# Nanobody designs against a Flavobacteriaceae CoA-binding protein

The target is a CoA-binding protein from Flavobacteriaceae.

Target sequence: MCKTLVFGASLKSNRYSNLAVNRLVENGFETQAFGIKPGTISTIKVTENLGEIANIDIVTLYMRSELQKKYYKEIVGLQPQTVIFNPGTENVEFYDILRENNIEVLVACTLVLLSTRQYGCK

Starting nanobody, the first parent sequence, numbered like the target sequentially along the chain shown: QVQLVESGGGSAQPGGSLRLSCAVSGSISSINALGWFRQAPGKQRELVARIWVEEGIINYADSVKGRFTISRDNGWNTVYLQSNSLKPEDSAVYYCNVILDLGGSPRVLAYWGQGTQVTVSS

Computed backbone of the complex, before any changes:
């Protein structure tokens, strides 16, 4: 099963990260969510504690590059196969770190990948 | 430079136990995470257990909770995986993993051991 972590999930329903959680669940992907404010999106708990996150195949980022710097070691430590950089989250420094650690970098919109049936694990 | 050496693999009967060890040597002053992953033939590599060192948080895969225990010695950089109540589905190559924050702008590296085979008879 292709397990996804939405990194930077928002409880606000008008934010792309909130929509992404809903669309991943609707498309049958096992979904976990990490964000600054704990709560629930649909049936998914948004945790602020990375210790609650176990096996993850894909990390999809919904946070700006400056905030990403705080989490480089945690995201590498999760050892996903792929990290997706959604529009506005581009970060060349992090691309280099991920590629050095044999983690695929995918610069793409998660919602577009879902709507075009291109989202998934290899 | 960091080196990881796994030991303690081998064959077991269902219900048996094995203790895996990973000796971590080299320049190890900035360990962020220590853990074990496994990969069975034809499957993706999966997390088994991980210690987030600074936070003191331990993750276990759901498939091993209650059966496996990760630990480390306080005086040496050795991480252990006590694997009890073994099942045929636990058969895999087990890899030790360490995440280092090397500083600078910034350098985060995952180091992997060569792996040790665990085989549980069916």
């Amino acid at each position: 099963m292709c397990k996804t972590l939405v990194f930077g999930a928002s409880l606000k329903s008008n934010r792309y990260s909130n929509l992404a959680v809903n669309r991943l669940v609707e498309n049958g992907f096992e979904t976990q969510a990490f964000g600054i404010k704990p709560g629930t999106i649909s049936t998914i708990k948004v945790t602020e504690n990375l210790g609650e996150i176990a096996n993850i195949d894909i990390v999809t980022l919904y946070m700006r590059s400056e905030l990403q710097k705080k989490y480089y070691k945690e995201i590498v430590g999760l050892q996903p196969q792929t990290v997706i950089f959604n529009p506005g989250t581009e970060n060349v420094e992090f691309y280099d770190i991920l590629r050095e650690n044999n983690i695929e970098v995918l610069v793409a919109c998660t919602l577009v990948l879902l709507s075009t049936r291109q989202y998934g694990c290899k | 430079q960091v080196q990881l050496v796994e030991s303690g693999g081998g064959s077991a009967q269902p219900g048996g136990s094995l203790r895996l060890s990973c000796a971590v040597s080299g320049s190890i002053s900035s360990i962020n995470a220590l853990g074990w992953f496994r990969q069975a033939p034809g499957k993706q590599r999966e997390l088994v257990a991980r210690i987030w060192v600074e936070e003191g948080i331990i993750n276990y895969a759901d498939s091993v909770k209650g059966r496996f225990t990760i630990s480390r010695d306080n005086g040496w950089n050795t991480v252990y995986l006590q694997s009890n109540s073994l099942k045929p589905e636990d058969s895999a190559v087990y890899y030790c993993n360490v995440i280092l924050d090397l500083g600078g702008s910034p350098r985060v590296l995952a180091y992997w051991g060569q792996g040790t085979q665990v085989t549980v008879s069916s």

No laboratory measurement lies behind this page: the structures and the effects on binding are all computed predictions.

## The CDR3 tip and target Glu100

The first design carried R107Q in CDR3 of the binder. With R107Q applied, binding to the target was presumably reduced. Arg107 had made only slight contact with the target's Glu100, and the model found no reliable placement for Gln107. A likely reason is charge: arginine can pair with an acidic residue, while glutamine is neutral. The parent sequence stayed as it was.

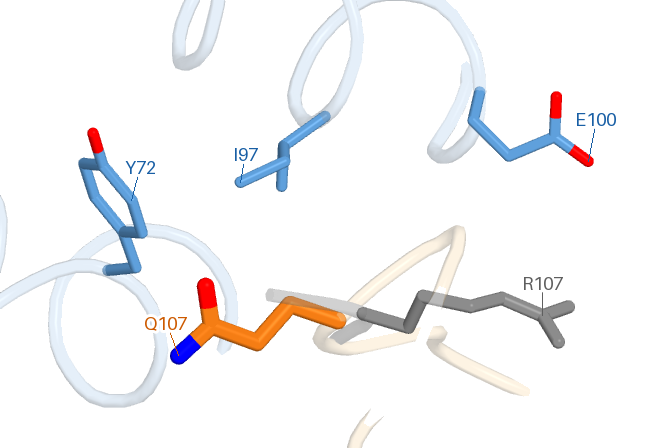
Close-up of R107Q, with the old binder side chain in gray, the new one in orange and target residues Tyr72, Ile97 and Glu100 in blue. These views use one predicted model apiece and draw its polar contacts as dashes; a bond that most other predictions lack is treated as absent in the text.

The next design carried L109K, two positions along the same loop. L109K was predicted to leave the hold of the binder on the target, versus the parent sequence, tighter. Leu109 had packed against the target's Glu100; Lys109 instead hydrogen-bonded to the backbone of Glu100. Elsewhere, binder Leu47 now packed on target Asn55, Arg50 gained a hydrogen bond to the backbone of Ala54, and Ile99 reached Gln79. Lysine's positive charge probably suited this acidic spot. L109K was carried forward into the parent sequence.

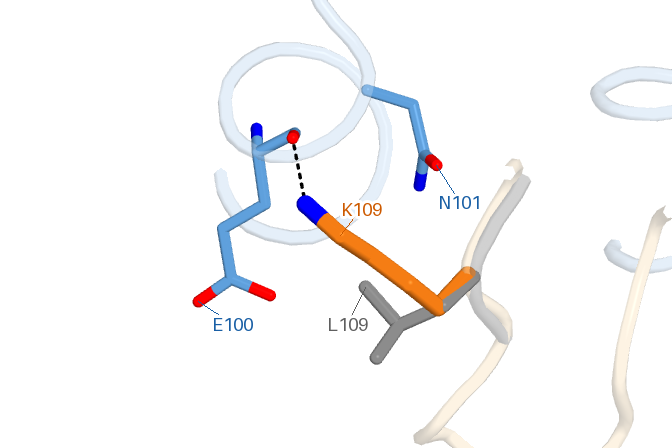
Close-up of L109K beside target residues Glu100 and Asn101.

## CDR2 at Gly51 and CDR3 at Lys73

N59L changed a CDR2 residue of the binder. There was reason to expect that N59L would make binding to the target weaker. The Asn59 side chain had hydrogen-bonded to the backbone of the target's Gly51; Leu59 packed on Glu52 and Ala54 instead. Binder Trp52, Glu54 and Glu55 all gained contacts with target Lys73, but Asn32 and Gln44 lost hydrogen bonds to the backbones of Lys73 and Lys122, and Leu47 lost its packing on Asn55. Leucine's side chain cannot hydrogen-bond, which probably mattered here. The mutation was dropped.

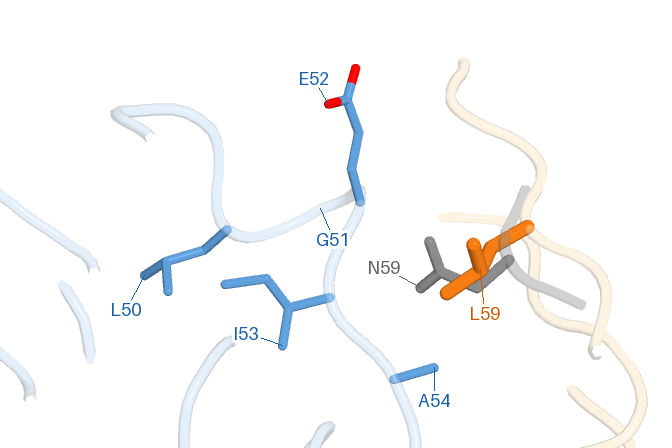
Close-up of N59L beside target residues Leu50, Gly51, Glu52, Ile53 and Ala54.

D101Y replaced an acidic residue in the binder's CDR3. Following D101Y, this binder was predicted to bind the target far less tightly. Asp101 had formed a salt bridge with the target's Lys73 and packed on it. Tyr101 kept the packing but offered only a hydrogen bond. New salt bridges appeared from binder Glu54 to Lys73 and from Arg107 to Glu100, apparently without making up the difference. The loss of a negative charge opposite lysine is the plausible cause. The parent sequence was kept.

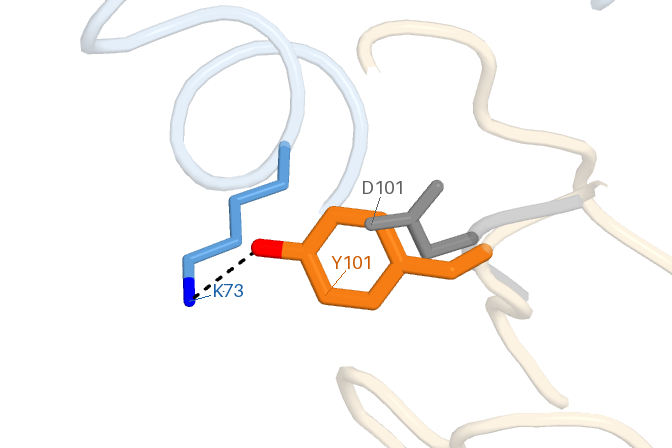
Close-up of D101Y beside target residue Lys73.

R50Y/V108F paired a CDR2 mutation with one in CDR3. With R50Y/V108F applied, binding to the target was presumably much reduced. Arg50 had hydrogen-bonded to the backbones of target Ile53, Ala54 and Gly77 and packed on Leu78, whereas Tyr50 only grazed Gly77. Phe108 kept the backbone hydrogen bond to Asn101 and the packing on Lys73, but exchanged Val76 for Tyr72. Losing the arginine's hydrogen bonds may well have hurt, though this pair cannot show how much each mutation contributed. Neither was kept.

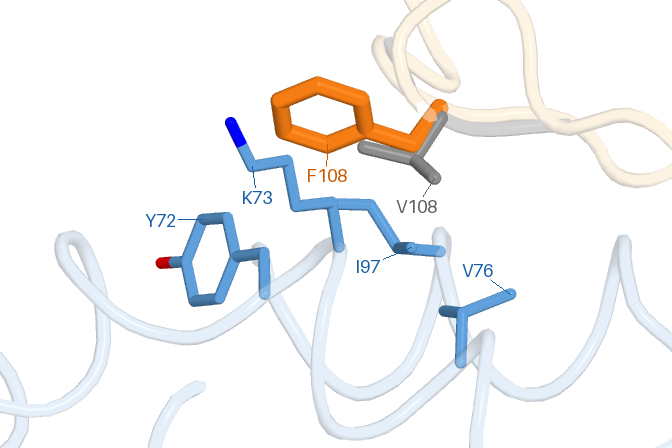
Close-up of V108F beside target residues Tyr72, Lys73, Val76 and Ile97.

## CDR3 from Val76 to Asn101

K109N returned to the position next to target Glu100. K109N was predicted to leave the hold of the binder on the target, versus the parent sequence, far looser. Lys109 had hydrogen-bonded to the backbone of Glu100, while Asn109 had no placement the model could trust. Asparagine is polar too, but it is shorter and uncharged, which may be why it was a poor substitute. Lys109 stayed in the parent sequence.

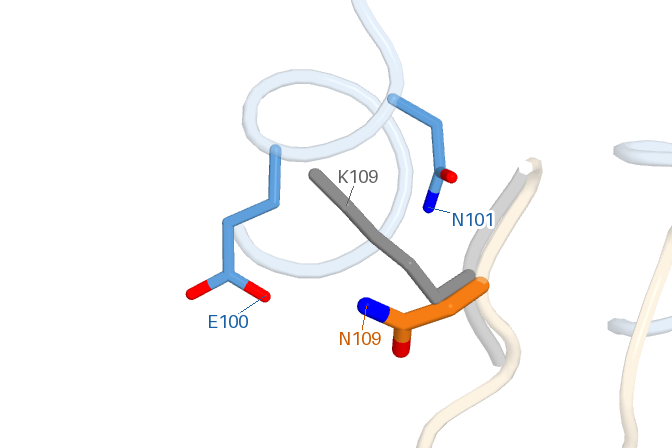
Close-up of K109N beside target residues Glu100 and Asn101.

N97H/A110W changed two CDR3 residues of the binder. There was reason to expect that N97H/A110W would make binding to the target much weaker. Asn97 had only brushed target Gln79, and Ala110 had contributed a backbone hydrogen bond to Asn101. Neither His97 nor Trp110 could be placed reliably. Tryptophan is far bulkier than alanine and may have been hard to fit, but the two effects were not separated. The parent sequence was unchanged.

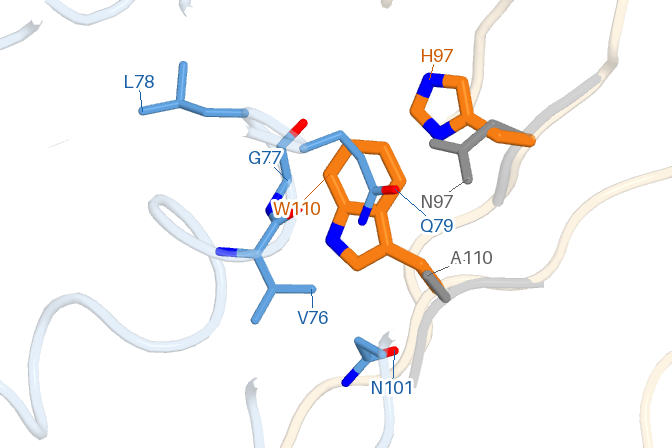
Close-up of N97H/A110W, laid onto the earlier design's pose, beside target residues Val76, Gly77, Leu78, Gln79 and Asn101.

I99M swapped one hydrophobic CDR3 residue for another. Following I99M, this binder was predicted to bind the target far less tightly. Ile99 had packed on the target's Val76, Gly77 and Gln79; Met99 held the first two but traded Gln79 for Lys73. Binder Asn32 also lost its hydrogen bond to the Lys73 backbone. Methionine's longer, more flexible chain may fit less well, yet these modest changes do not really account for so large a drop. Ile99 was retained.

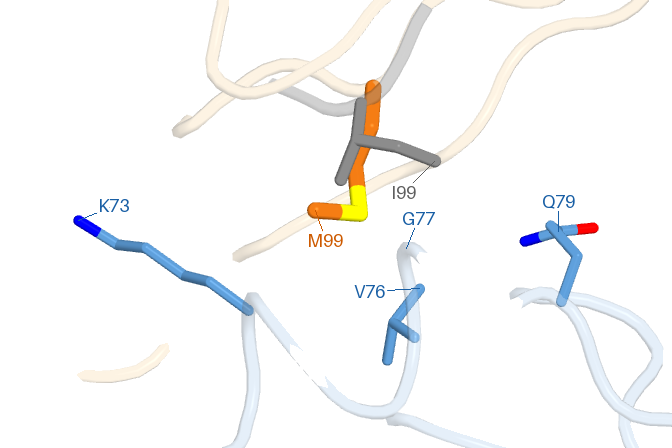
Close-up of I99M beside target residues Lys73, Val76, Gly77 and Gln79.

## CDR2 from Gly51 to Leu78

R50E/D101N altered two charged binder residues, one in CDR2 and one in CDR3. With R50E/D101N applied, binding to the target was presumably much reduced. In the parent sequence, Arg50 hydrogen-bonded to the backbones of target Ile53, Ala54 and Gly77, and Asp101 formed its salt bridge with Lys73. The model placed neither replacement with confidence. One mutation reversed a charge and the other removed one, so both may have harmed binding, in unknown proportion. Both were dropped.

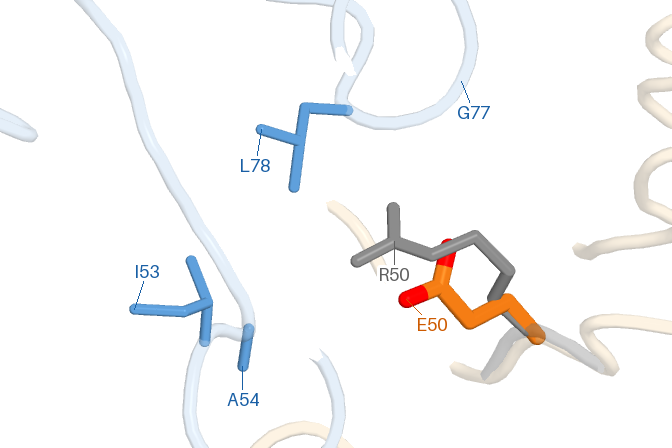
Close-up of R50E, laid onto the earlier design's pose, beside target residues Ile53, Ala54, Gly77 and Leu78.

R50L tested the CDR2 arginine position by itself. R50L was predicted to leave the hold of the binder on the target, versus the parent sequence, far looser. Leu50 packed on target Gly77 but had none of Arg50's hydrogen bonds to the backbones of Ile53, Ala54 and Gly77. Binder Trp52, Glu54 and Glu55 gained contacts with Lys73, while Asn32, Gln44 and Leu47 each lost one with the target. A greasy side chain probably cannot replace a polar one here. Arg50 remained.

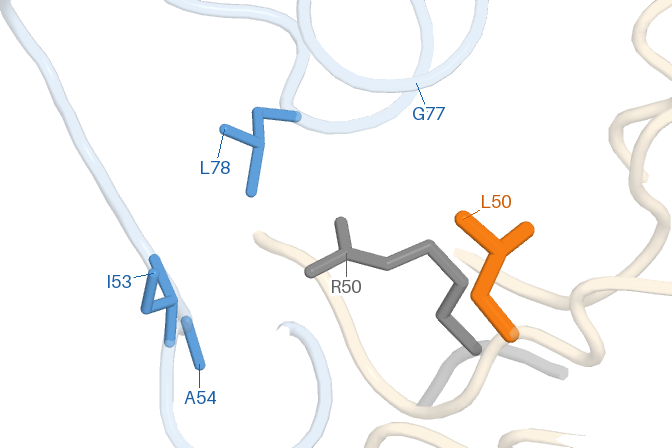
Close-up of R50L beside target residues Ile53, Ala54, Gly77 and Leu78.

N59R put a large, charged residue at the CDR2 position facing Gly51. There was reason to expect that N59R would make binding to the target much weaker. Asn59's hydrogen bond to the backbone of target Gly51 was lost, and Arg59 had no dependable placement. Arginine can hydrogen-bond, so its greater size or its charge is the likelier problem. The parent sequence kept Asn59.

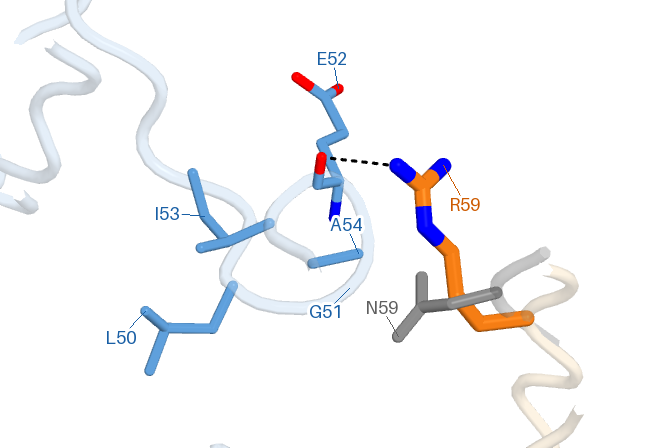
Close-up of N59R beside target residues Leu50, Gly51, Glu52, Ile53 and Ala54.

## Glu100 and the CDR1 contact with Lys73

K109V placed a small hydrophobic residue in CDR3 of the binder. Following K109V, this binder was predicted to bind the target less tightly. The hydrogen bond from Lys109 to the Glu100 backbone disappeared, and Val109 made only a faint contact with target Asn101. Three contacts that had arrived with Lys109 also went: Leu47 with Asn55, Arg50 with the Ala54 backbone, and Ile99 with Gln79. Valine is short and nonpolar, and probably offered Glu100 little. The mutation was not kept.

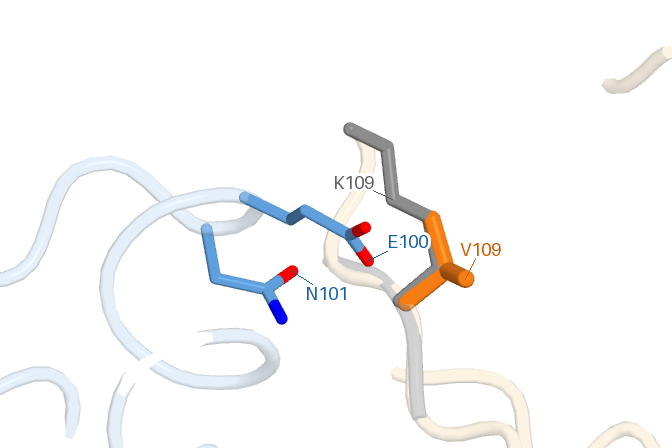
Close-up of K109V beside target residues Glu100 and Asn101.

N32F introduced an aromatic residue in CDR1 of the binder. With N32F applied, binding to the target was presumably enhanced. Asn32 had packed on the target's Lys73 and hydrogen-bonded to its backbone. Phe32 gave up that hydrogen bond but packed on both Lys73 and Glu74. Binder Asn59 also came to pack on Ala54, and Glu55 no longer sat close to the like-charged Glu74. The larger aromatic surface probably outweighed the lost hydrogen bond. N32F joined L109K in the parent sequence.

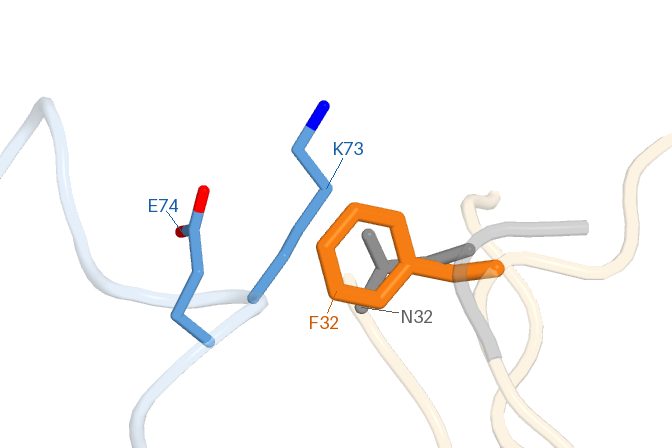
Close-up of N32F beside target residues Lys73 and Glu74.

## CDR2 at Gly51 and CDR3 at Tyr72

N59D exchanged the CDR2 asparagine for an acid of nearly the same size. N59D was predicted to leave the hold of the binder on the target, versus the parent sequence, far looser. Asn59 had hydrogen-bonded to the Gly51 backbone and packed on Ala54; Asp59 merely skimmed Gly51 and Ile53. Binder Arg50 also lost its hydrogen bond to the Ala54 backbone. Since size hardly changed, the added negative charge is the probable fault. Asn59 was kept.

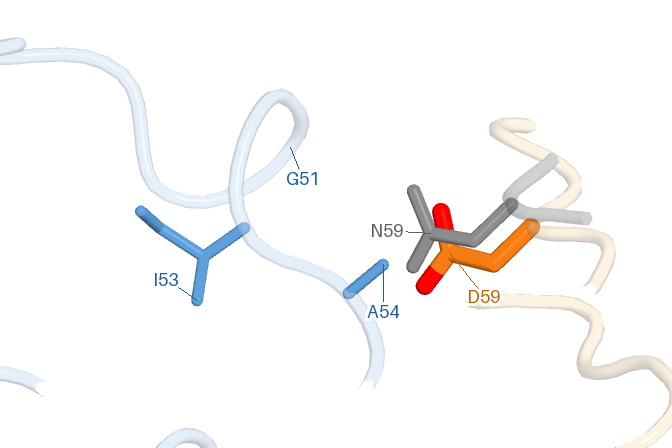
Close-up of N59D beside target residues Gly51, Ile53 and Ala54.

V108N made a hydrophobic CDR3 position polar. There was reason to expect that V108N would make binding to the target much weaker. Yet Asn108 kept Val108's packing on target Lys73 and Val76 and its backbone hydrogen bond to Asn101, and added a side-chain hydrogen bond to the Lys73 backbone. Binder Arg107 also gained a salt bridge with Glu100, while Trp52 lost its packing on Glu74. The contacts do not explain the result; a cost for burying a polar side chain is one possibility. Val108 stayed.

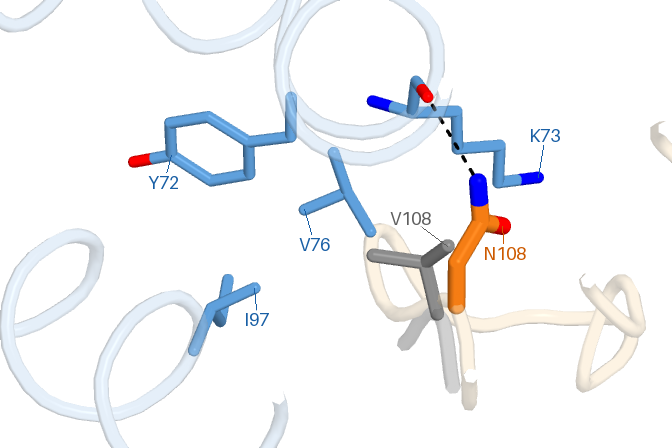
Close-up of V108N beside target residues Tyr72, Lys73, Val76 and Ile97.

I99V/A110P changed two more CDR3 positions together. Following I99V/A110P, this binder was predicted to bind the target far less tightly. Ile99 had packed on target Val76, Gly77 and Gln79, and Ala110 had supplied a backbone hydrogen bond to Asn101. Neither new residue was placed with confidence. Valine is smaller than isoleucine and proline is more rigid than alanine, so either could have contributed. The parent sequence was unchanged.

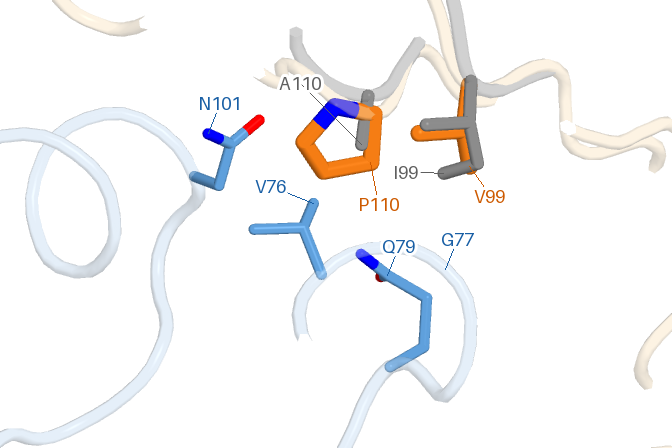
Close-up of I99V/A110P, laid onto the earlier design's pose, beside target residues Val76, Gly77, Gln79 and Asn101.

V108F/K109L changed two neighbors in CDR3, the second back to its starting residue. With V108F/K109L applied, binding to the target was presumably enhanced. Phe108 packed on target Tyr72 and Lys73, giving up Val76, and kept the backbone hydrogen bond to Asn101. Leu109 packed on Glu100 in place of lysine's hydrogen bond, and binder Arg107 now packed on Glu100 and formed a salt bridge with it. Phe32 lost Glu74, and Trp52 lost Leu78. An aromatic ring beside Tyr72 may have helped, but the pair leaves the credit undivided. Both mutations entered the parent sequence.

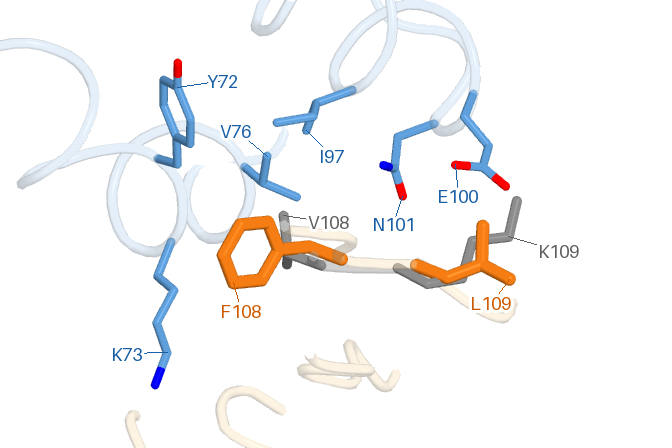
Close-up of V108F/K109L beside target residues Tyr72, Lys73, Val76, Ile97, Glu100 and Asn101.

## CDR2 at Ile53 and Gly77

R50S put a small polar residue at the CDR2 arginine position. R50S was predicted to leave the hold of the binder on the target, versus the parent sequence, far looser. Arg50's hydrogen bonds to the backbones of target Ile53, Ala54 and Gly77 and its packing on Leu78 were not replaced by any reliable placement of Ser50. Serine is polar but probably too short to do the same work. Arg50 was retained.

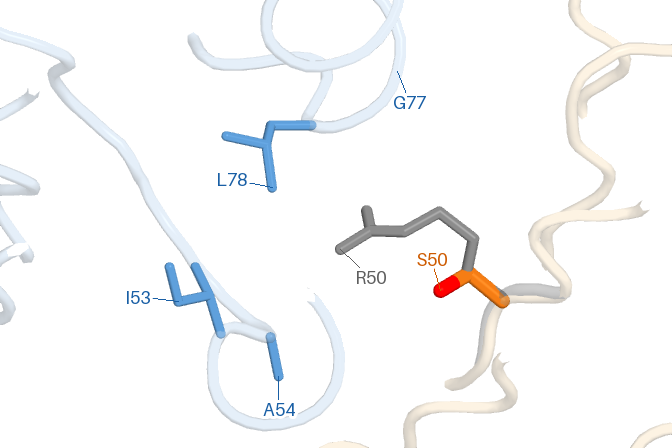
Close-up of R50S, laid onto the earlier design's pose, beside target residues Ile53, Ala54, Gly77 and Leu78.

## The whole interface

The best design overall was the parent sequence carrying N32F and V108F, with position 109 back to leucine. It was predicted to bind far better than the starting nanobody.

Final sequence: QVQLVESGGGSAQPGGSLRLSCAVSGSISSIFALGWFRQAPGKQRELVARIWVEEGIINYADSVKGRFTISRDNGWNTVYLQSNSLKPEDSAVYYCNVILDLGGSPRFLAYWGQGTQVTVSS

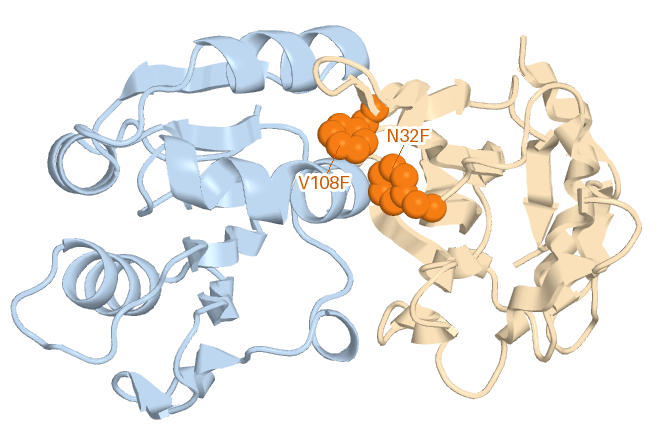
The whole final complex, with the target in pale blue, the binder in pale orange and the side chains that differ from the start as orange spheres.

## What this target wants from a binder

The predictions favor a long, positively charged arginine at binder position 50, reaching the backbones of target Ile53, Ala54 and Gly77. Leucine and serine each failed there alone, and tyrosine and glutamate failed in pairs. They also favor asparagine at 59, facing Gly51: leucine, arginine and aspartate were all worse.

Around target Lys73, they favor an acid at 101 and an aromatic residue at 32. Tyrosine alone was a poor replacement for Asp101; asparagine was tried only alongside R50E. At 99, isoleucine was preferred to methionine, and valine failed only in a pair.

At 108, a hydrophobic residue looks safer than asparagine. Phenylalanine was favored together with K109L but not with R50Y, so its own effect is unresolved. Position 109 is also open: lysine beat leucine in the original setting, leucine returned successfully with V108F, and asparagine and valine both did worse than lysine. Arginine at 107 was preferred to glutamine near Glu100.

The predictions advise against losing Arg50's hydrogen bonds, removing the negative charge opposite Lys73, or putting a charged or greasy residue at 59. Tryptophan or proline at 110 is a risk, though each was seen only in a pair.